Antibody Fv variants against an XRE-family HTH domain

The target was the XRE-family helix-turn-helix domain of a bacterial DNA-binding transcriptional regulator.

Target sequence: MGNTFFKEKIRRLREDKKLTMEQLAAEVNVTKSRVNMWENNGTVPRPDVLLKLARFFQVTTDDLLGNIPTTEENMRLNSIQRNLKKLTDSDLERAEAAMKLIFSDIWEEDMEKEEHGKL

Starting Fv, numbered sequentially along each chain: VH: QVQLQQSGSEMARPGASVKLPCKASGDDLTDVIFHWVKQRHGHGPEWIGNIDFEQGAANYAEKFKNKVTLTVDRSSRTVYMHLSRLTSEDSAVYYCTREKGRYGRLYWGQGTSLTVSS VL: DILMTQTPLSLPVSLGDQASISCRSSQNLQEGNENNYLEWYLQRPGQSPKLLIYKASNRFSGVPDRFSGSGSGTDFTLKISRVEAEDLGIYYCFQGLEPPYTFGGGTKLEIK

Predicted complex (target, then binder):
């Protein structure tokens, strides 16, 4: 049974550094085949290799394994997200409009607006 | 000196199961990946799968997923390939090979000749 | 799965001849700028395969310099500058880029 978070995290970190699987393998002194098992099966390496990965990528072992510590800020964001997910699409639109109004100085649009000409 | 010791010949009846050993001697088996290869007489080799010796995690080619199981016995420094529901198409030479570090498949066993017949 | 196609299937030679064996893959075997995950093996009768060339062009330790590998991407060549009796056997290319790893069908180097 593999760790799905680990396999996706290690692949992302490797690709962000523009490393091949062999180059990563060389950094922590394992075979390319073992890196394949990490990224395809989610096989978590033994502790000494896991620490080398954490050091190399400048992250914690908890970051690699998906053990994100709960902080008070994160609890508030999670709570807000959970409650927003309960909304219908129309209520979510109203919530978005309200948040845009309240936080207009930081709100960013992710999509181009399509505007049809008025006659 | 690294050596991979396999049994020379194995015989089995159709429908039976067999367990082929690959015993490693020589250096440390930390971070070693073993691979298995099938070669029928008159045919080219086929990759069966591999296994992480320390952790026991295995991968299989789709063709072999329901035929083969790879296991390790760390105390005896042996990798096993289990073949089930044998047919005459399973008659072949089976090689184990290993890799370590950045080098590929450097060491090969001499192969086990499996004969499946009535 | 990556298909590996070798040509020719049989290559009769006289001792001292130059030999050339081709391998074509169905997918690009290059990772990054330079590494092509292509290996060449020689299998003599009754023996396990022996590594000759790794990463397309690097001779393994102890392999004579009459063996050379070249090519990139999907097209690869093994050349033997002067064939000796010990070179006879079946040559296989192999891709080590991604599982399932795959071999070519083989090229038998034999005396005319």
């Amino acid at each position: 049974m593999g760790n799905t978070f680990f396999k996706e995290k290690i692949r992302r970190l490797r690709e962000d550094k523009k490393l091949t699987m062999e180059q990563l393998a060389a950094e922590v002194n394992v075979t390319k085949s073992r890196v394949n098992m990490w990224e395809n099966n989610g096989t978590v390496p033994r502790p000494d290799v896991l620490l080398k990965l954490a050091r190399f990528f400048q992250v914690t072992t908890d970051d690699l394994l998906g053990n994100i510590p709960t902080t008070e800020e994160n609890m508030r964001l999670n709570s807000i997200q959970r409650n927003l997910k309960k909304l219908t699409d129309s209520d979510l639109e109203r919530a978005e409009a309200a948040m845009k109004l309240i936080f207009s100085d930081i709100w960013e649009e992710d999509m181009e607006k399509e505007e049809h000409g008025k006659l | 000196q690294v050596q991979l010791q396999q049994s020379g010949s194995e015989m089995a009846r159709p429908g039976a199961s067999v367990k082929l050993p690959c015993k490693a001697s020589g250096d440390d088996l930390t971070d070693v990946i073993f691979h298995w290869v099938k070669q029928r007489h008159g045919h080219g080799p086929e990759w069966i799968g591999n296994i992480d010796f320390e952790q026991g995690a295995a991968n299989y080619a789709e063709k072999f997923k329901n035929k083969v199981t790879l296991t390790v016995d760390r105390s005896s420094r042996t990798v096993y390939m289990h073949l089930s529901r044998l047919t005459s198409e399973d008659s072949a030479v089976y090689y184990c090979t290993r890799e370590k570090g950045r080098y590929g498949r450097l060491y090969w066993g001499q192969g086990t000749s499996l004969t499946v017949s009535s | 799965d990556i298909l590996m196609t070798q040509t020719p299937l049989s290559l009769p030679v006289s001792l001292g001849d130059q030999a050339s064996i081709s391998c074509r893959s169905s997918q690009n075997l290059q990772e990054g700028n330079e590494n092509n995950y292509l290996e060449w093996y020689l299998q003599r009768p009754g023996q396990s395969p022996k590594l000759l060339i790794y990463k397309a062009s690097n001779r393994f330790s102890g392999v004579p310099d009459r063996f050379s590998g070249s090519g990139s991407g999907t097209d690869f060549t093994l050349k033997i500058s002067r064939v000796e009796a010990e070179d006879l056997g079946i040559y296989y290319c192999f891709q080590g880029l991604e599982p399932p790893y795959t071999f070519g069908g083989g090229t038998k180097l034999e005396i005319k």

All structures were modeled, and every binding effect is a prediction from those models rather than a measurement.

(1) For binding to the target, heavy-chain D31S with light-chain L97G was predicted to be harmful. In the parent sequence, heavy-chain Asp31 formed salt bridges with target Arg34 and Arg46, and the backbone of light-chain Leu97 hydrogen-bonded to target Lys32. The variant had no reliable docked position. Serine removed the charge, and glycine may have loosened CDR-L3, but their effects were not separated.

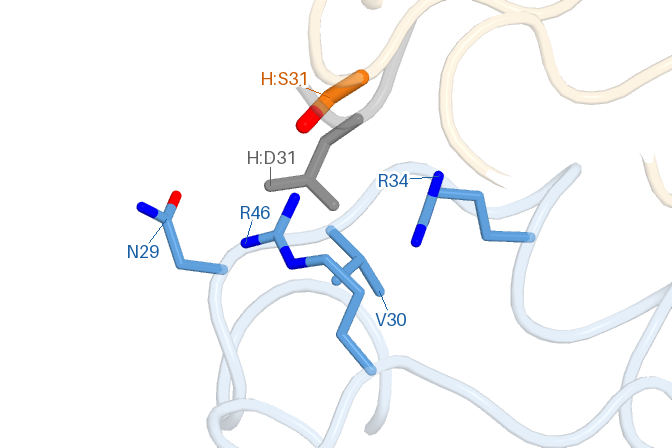
Heavy-chain D31S near target Arg34 and Arg46, with the old side chain gray, the new one orange and target residues blue. In every panel, a dashed line is a polar contact in that particular model; only those that persist from model to model count as bonds in the text.

(2) Heavy-chain D31E with light-chain N35D was computed to be roughly binding-neutral, and the parent sequence was kept. Heavy-chain Glu31 retained both salt bridges, suggesting that the arginines accepted an acid of either length. Light-chain Asn35 had only grazed target Glu22, and aspartate made no stable contact.

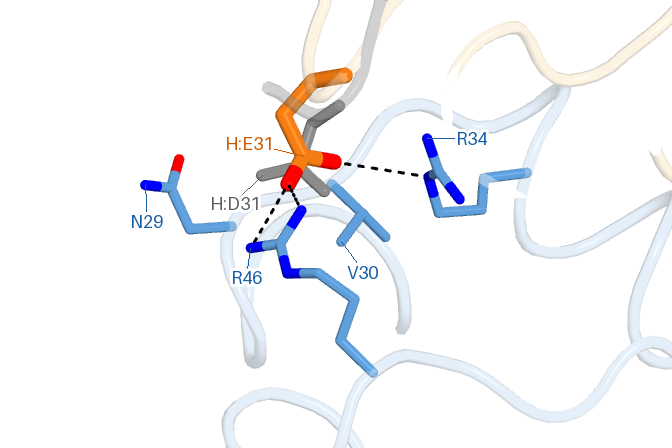
Heavy-chain D31E near target Arg34 and Arg46.

(3) The complex bearing heavy-chain I33D and G101Y was predicted to be looser than that of the parent sequence. Heavy-chain Ile33 had rested against target Ser33 and Met37, while Gly101 lay at the edge of target Thr31. The variant could not be placed with confidence. A carboxylate beside methionine or a bulky ring in place of glycine could each have been responsible.

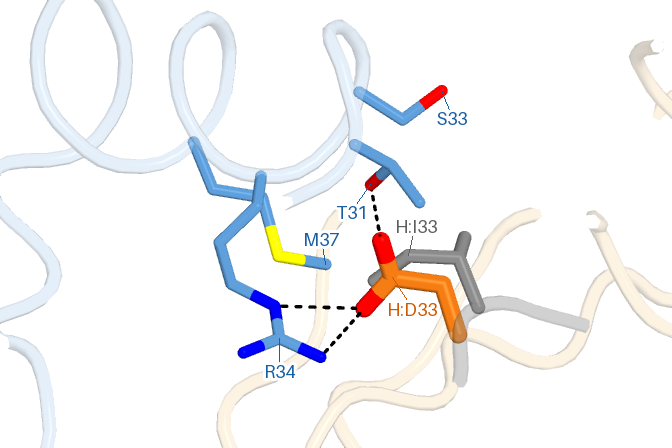
Heavy-chain I33D near target Ser33, Arg34 and Met37.

(4) With heavy-chain N50H and Q55E, predicted binding increased, and this variant became the parent sequence. Histidine packed against target Met37, which the smaller asparagine had scarcely reached. Heavy-chain Gln55 had contacted target Thr43 and the Val44 backbone. Glutamate instead formed a salt bridge with target Arg34, lay against Pro45 and hydrogen-bonded to the Arg46 backbone. Fuller packing and added charge pairing were both plausible contributors.

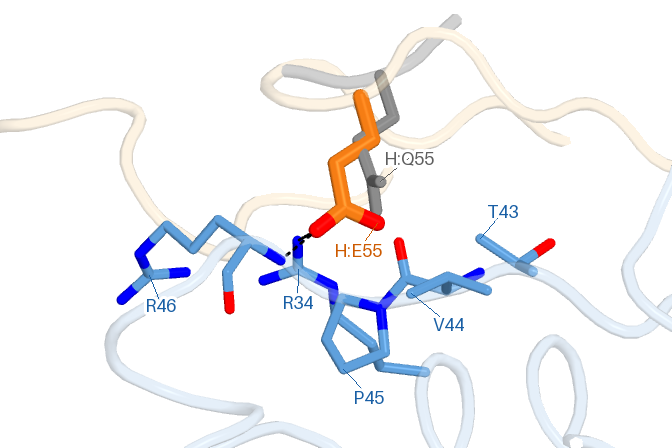
Heavy-chain Q55E among target Arg34, Thr43, Val44, Pro45 and Arg46.

(5) Heavy-chain D52N and E99T with light-chain G32R and L97F were predicted to be very harmful to binding. Heavy-chain Asp52 had paired with target Arg34 and contacted Met37, and Glu99 had hydrogen-bonded to target Ser33. Light-chain Gly32 had skimmed target Thr20, and Leu97 had made the backbone bond to Lys32. No dependable binding mode emerged. Removing two interface acids may have mattered, although the light-chain mutations could not be excluded.

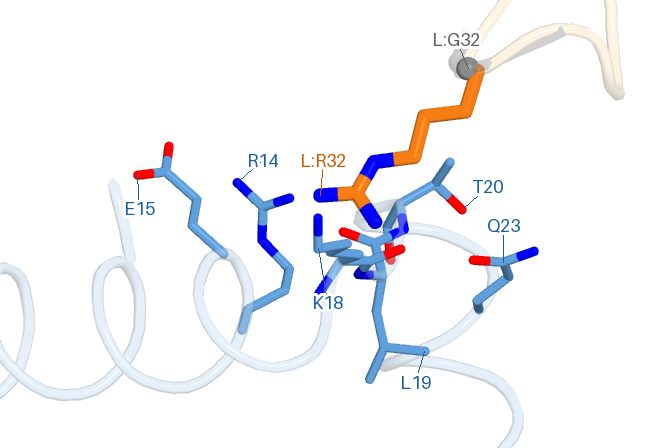
Light-chain G32R near target Lys18, Leu19 and Thr20, with the variant superimposed on the parent's pose.

(6) Heavy-chain E99Y with light-chain Y37R was a large predicted loss for binding. Heavy-chain Glu99 had bonded to target Ser33, while light-chain Tyr37 had hydrogen-bonded to target Glu22 and lain against Lys32. The variant's placement was uncertain. The new ring may have crowded Ser33, or the arginine may have been repelled by Lys32.

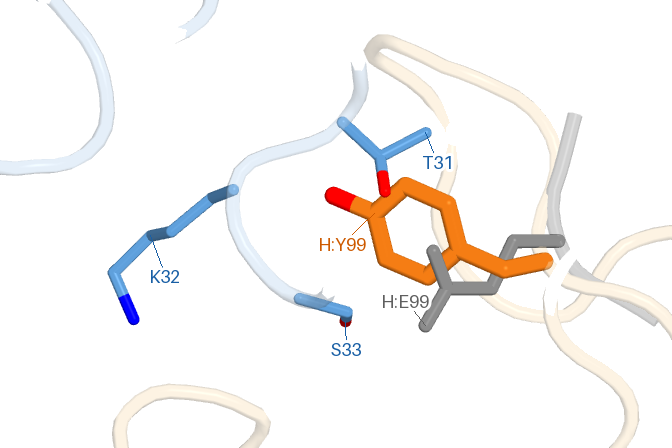
Heavy-chain E99Y near target Thr31, Lys32 and Ser33, with the variant superimposed on the parent's pose.

(7) The complex bearing heavy-chain T30S and light-chain G32Y, Y37V and L97A was expected to be much looser than the parent complex. Heavy-chain Thr30 and light-chain Gly32 had been marginal contacts of target Arg46 and Thr20, respectively, whereas light-chain Tyr37 and Leu97 had both engaged target Lys32. No reliable complex was obtained. Shortening these two side chains may have undermined the site holding the lysine.

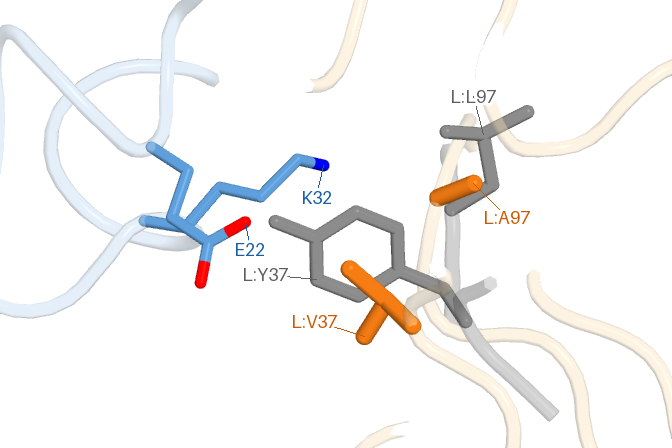
Light-chain Y37V and L97A near target Glu22 and Lys32.

(8) With heavy-chain N59F and light-chain G32R, K55E and Y101S, predicted binding decreased. Light-chain K55E replaced a salt bridge to target Glu22 with a like-charge approach, a plausible source of the decline. Heavy-chain Phe59 made less contact with target Asn41 than asparagine had. Light-chain Ser101 lost the tyrosine's faint contacts with target Ser33 and Asn36, and Tyr37 lost its bond to Glu22. New packing of light-chain Arg32 against target Lys18 and Thr20 evidently did not compensate.

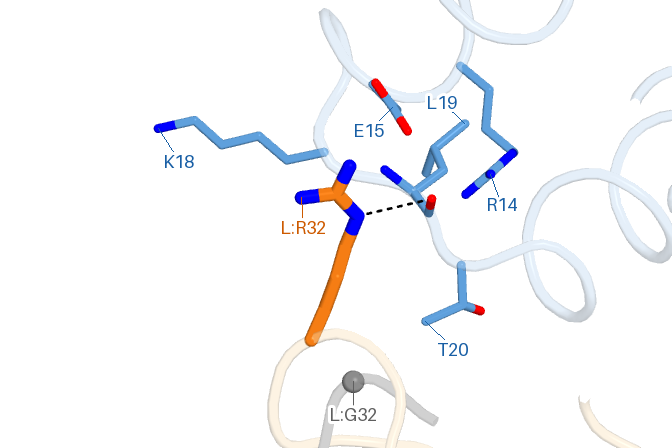
Light-chain G32R near target Lys18, Leu19 and Thr20.

(9) Heavy-chain T30D and R102N with light-chain E34G and Y37M were predicted to benefit binding, and all four were carried forward. Heavy-chain Asp30 packed against target Arg46 and made backbone hydrogen bonds with Arg34 and Arg46, although neighboring Asp31 lost its Arg46 salt bridge. Light-chain Met37 still lay against target Lys32 but gave up the bond to Glu22, suggesting that this bond was dispensable. Heavy-chain Asn102 and light-chain Gly34 remained peripheral. No single mutation could be credited.

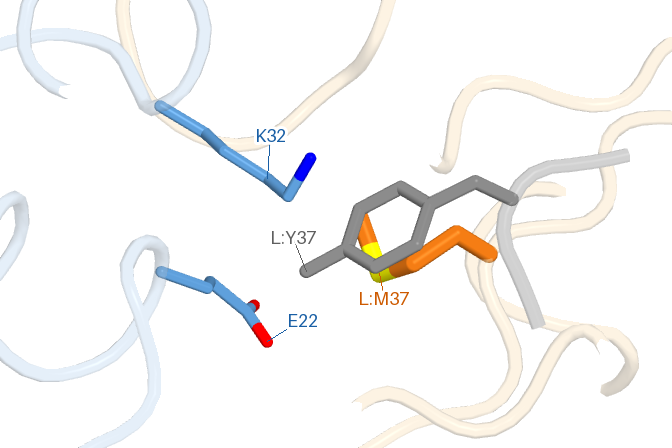
Light-chain Y37M near target Glu22 and Lys32.

(10) Light-chain E31Q with P99L was a large computed loss for binding. Light-chain Glu31 had contacted target Thr20 and Met21 and hydrogen-bonded to the Met21 backbone, despite lying near the like charge of Glu22. Light-chain Pro99 had rested on target Asn36. The variant could not be docked reliably. Glutamine may have accepted the hydrogen bond less well, or removing proline may have reshaped CDR-L3.

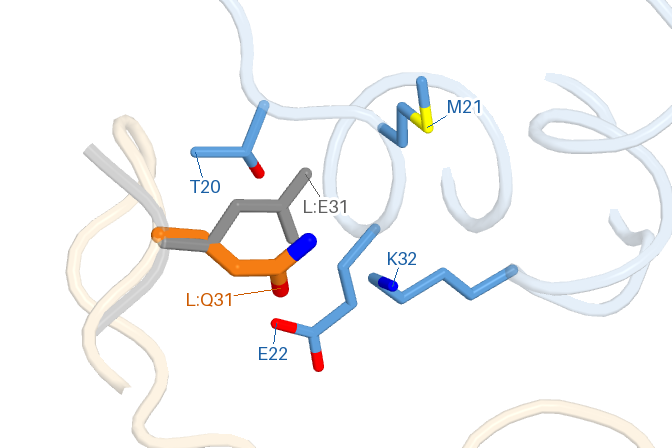
Light-chain E31Q near target Thr20, Met21, Glu22 and Lys32, with the variant superimposed on the parent's pose.

(11) The complex bearing heavy-chain D31Y, V32D, D52S and E54K was predicted to be far looser than the parent complex. Heavy-chain Asp31, Asp52 and Glu54 had all formed salt bridges with target Arg34, and Glu54 also with Arg46. These were lost, and the Fv adopted a different pose. Heavy-chain Tyr31 made a backbone bond with Arg34 and lay along target Pro45, Arg46 and Pro47. Heavy-chain Ser52 only brushed the target, while Asp32 and Lys54 held no contact. Dismantling the acidic cluster was the likeliest explanation.

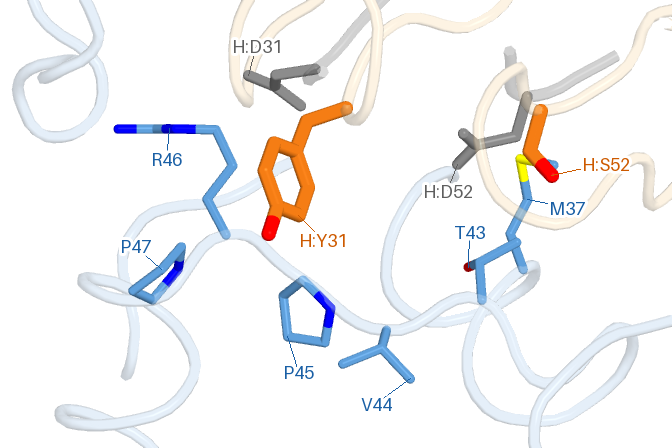
Heavy-chain D31Y and D52S near target Met37, Thr43, Pro45, Arg46 and Pro47, with the parent Fv superimposed on the new pose.

(12) With heavy-chain I51N and F53P, predicted binding increased, and both mutations entered the parent sequence. Position 51 only grazed target Met37 before and after, and position 53 made no stable contact, so direct contacts did not explain the result. Heavy-chain Asp31 regained its salt bridge with target Arg46 while losing contacts with Val30 and Thr31. A change in CDR-H2 shape may have repositioned the nearby acids.

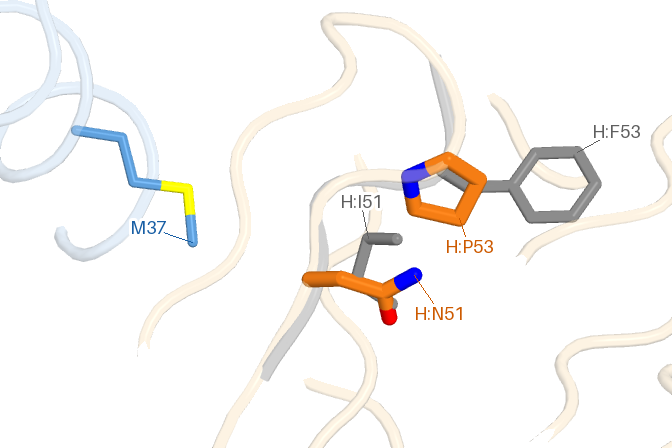
Heavy-chain I51N and F53P near target Met37.

(13) For binding to the target, heavy-chain E55N with K100A was predicted to be harmful. Heavy-chain Glu55 had formed a salt bridge with target Arg34, hydrogen-bonded to Trp38 and contacted Pro45. The shorter, neutral asparagine only packed against target Thr43. Heavy-chain Lys100 had made just a slight contact with target Thr31, which alanine lost, so position 55 was the more probable cause.

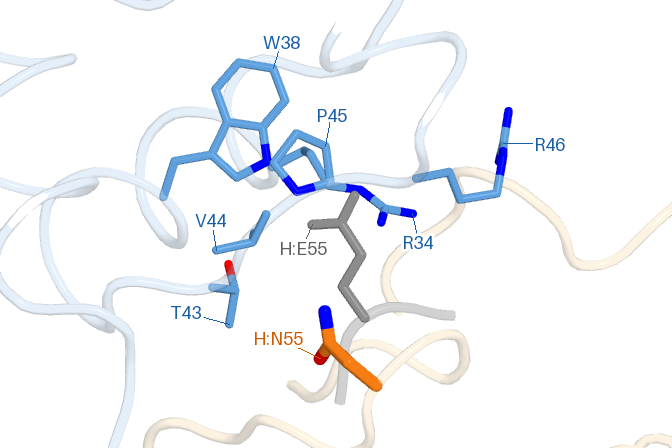
Heavy-chain E55N among target Arg34, Trp38, Thr43 and Pro45.

(14) Heavy-chain D52F with light-chain M37L, G96L and P99E was a predicted loss for binding. Heavy-chain Phe52 traded the salt bridge with target Arg34 for packing against Ser33, Arg34 and Met37, while heavy-chain Ile33 and His50 lost contact with that methionine. Light-chain Leu37 and Leu96 preserved the contacts with target Lys32, and light-chain Glu99 hydrogen-bonded to target Asn36 where proline had packed. The ring may have both removed a useful charge and displaced its neighbors.

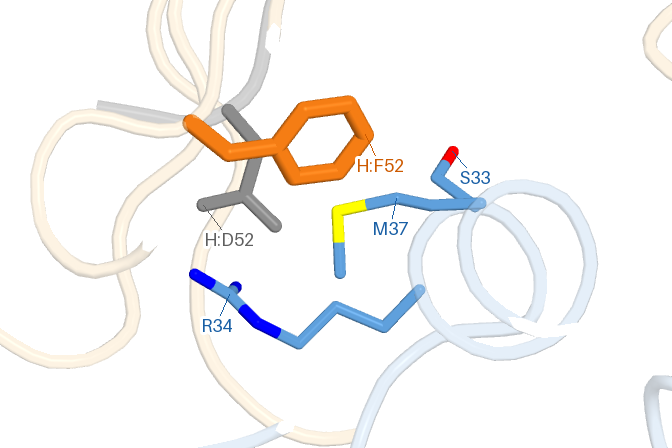
Heavy-chain D52F near target Ser33, Arg34 and Met37.

Variant 12 was the best overall, predicted to bind far better than the starting Fv, with a moderately confident interface. It carried heavy-chain T30D, N50H, I51N, F53P, Q55E and R102N, and light-chain E34G and Y37M.

Final sequence: VH: QVQLQQSGSEMARPGASVKLPCKASGDDLDDVIFHWVKQRHGHGPEWIGHNDPEEGAANYAEKFKNKVTLTVDRSSRTVYMHLSRLTSEDSAVYYCTREKGNYGRLYWGQGTSLTVSS VL: DILMTQTPLSLPVSLGDQASISCRSSQNLQEGNGNNMLEWYLQRPGQSPKLLIYKASNRFSGVPDRFSGSGSGTDFTLKISRVEAEDLGIYYCFQGLEPPYTFGGGTKLEIK

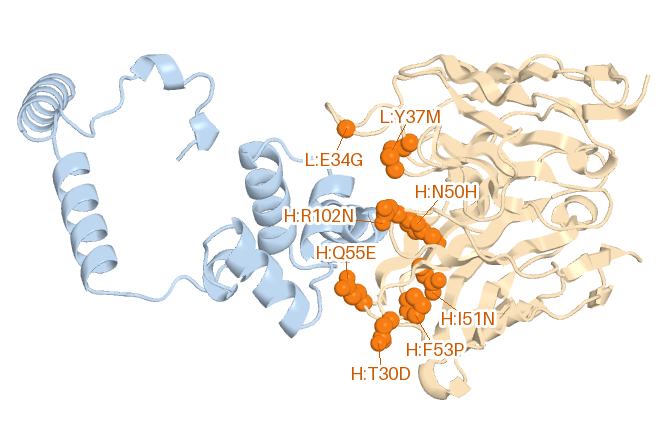
The final complex, with the target pale blue, the Fv pale orange and side chains differing from the start shown as orange spheres.

Because mutations were tested in groups, preferences at single positions remained inferences. The predictions favored acids at heavy-chain 31, 52, 54 and 55 around target Arg34, with 31 and 54 also reaching Arg46. They favored uncharged packing against target Met37 by heavy-chain Ile33, His50 and Ala57, and hydrogen bonds from heavy-chain Asn59 and Glu99 to target Asn41 and Ser33. On the light chain, they favored Lys55 opposite target Glu22, Glu31 at the target Met21 backbone and Pro99 against target Asn36. Target Lys32 was best accommodated by a long, uncharged side chain at light-chain 37 and the backbone at 96 and 97, with leucine retained at 97. The changes to avoid were removing acids from the heavy-chain cluster, replacing heavy-chain Glu99, placing an acid at light-chain 55, and introducing charge or excess bulk beside target Met37.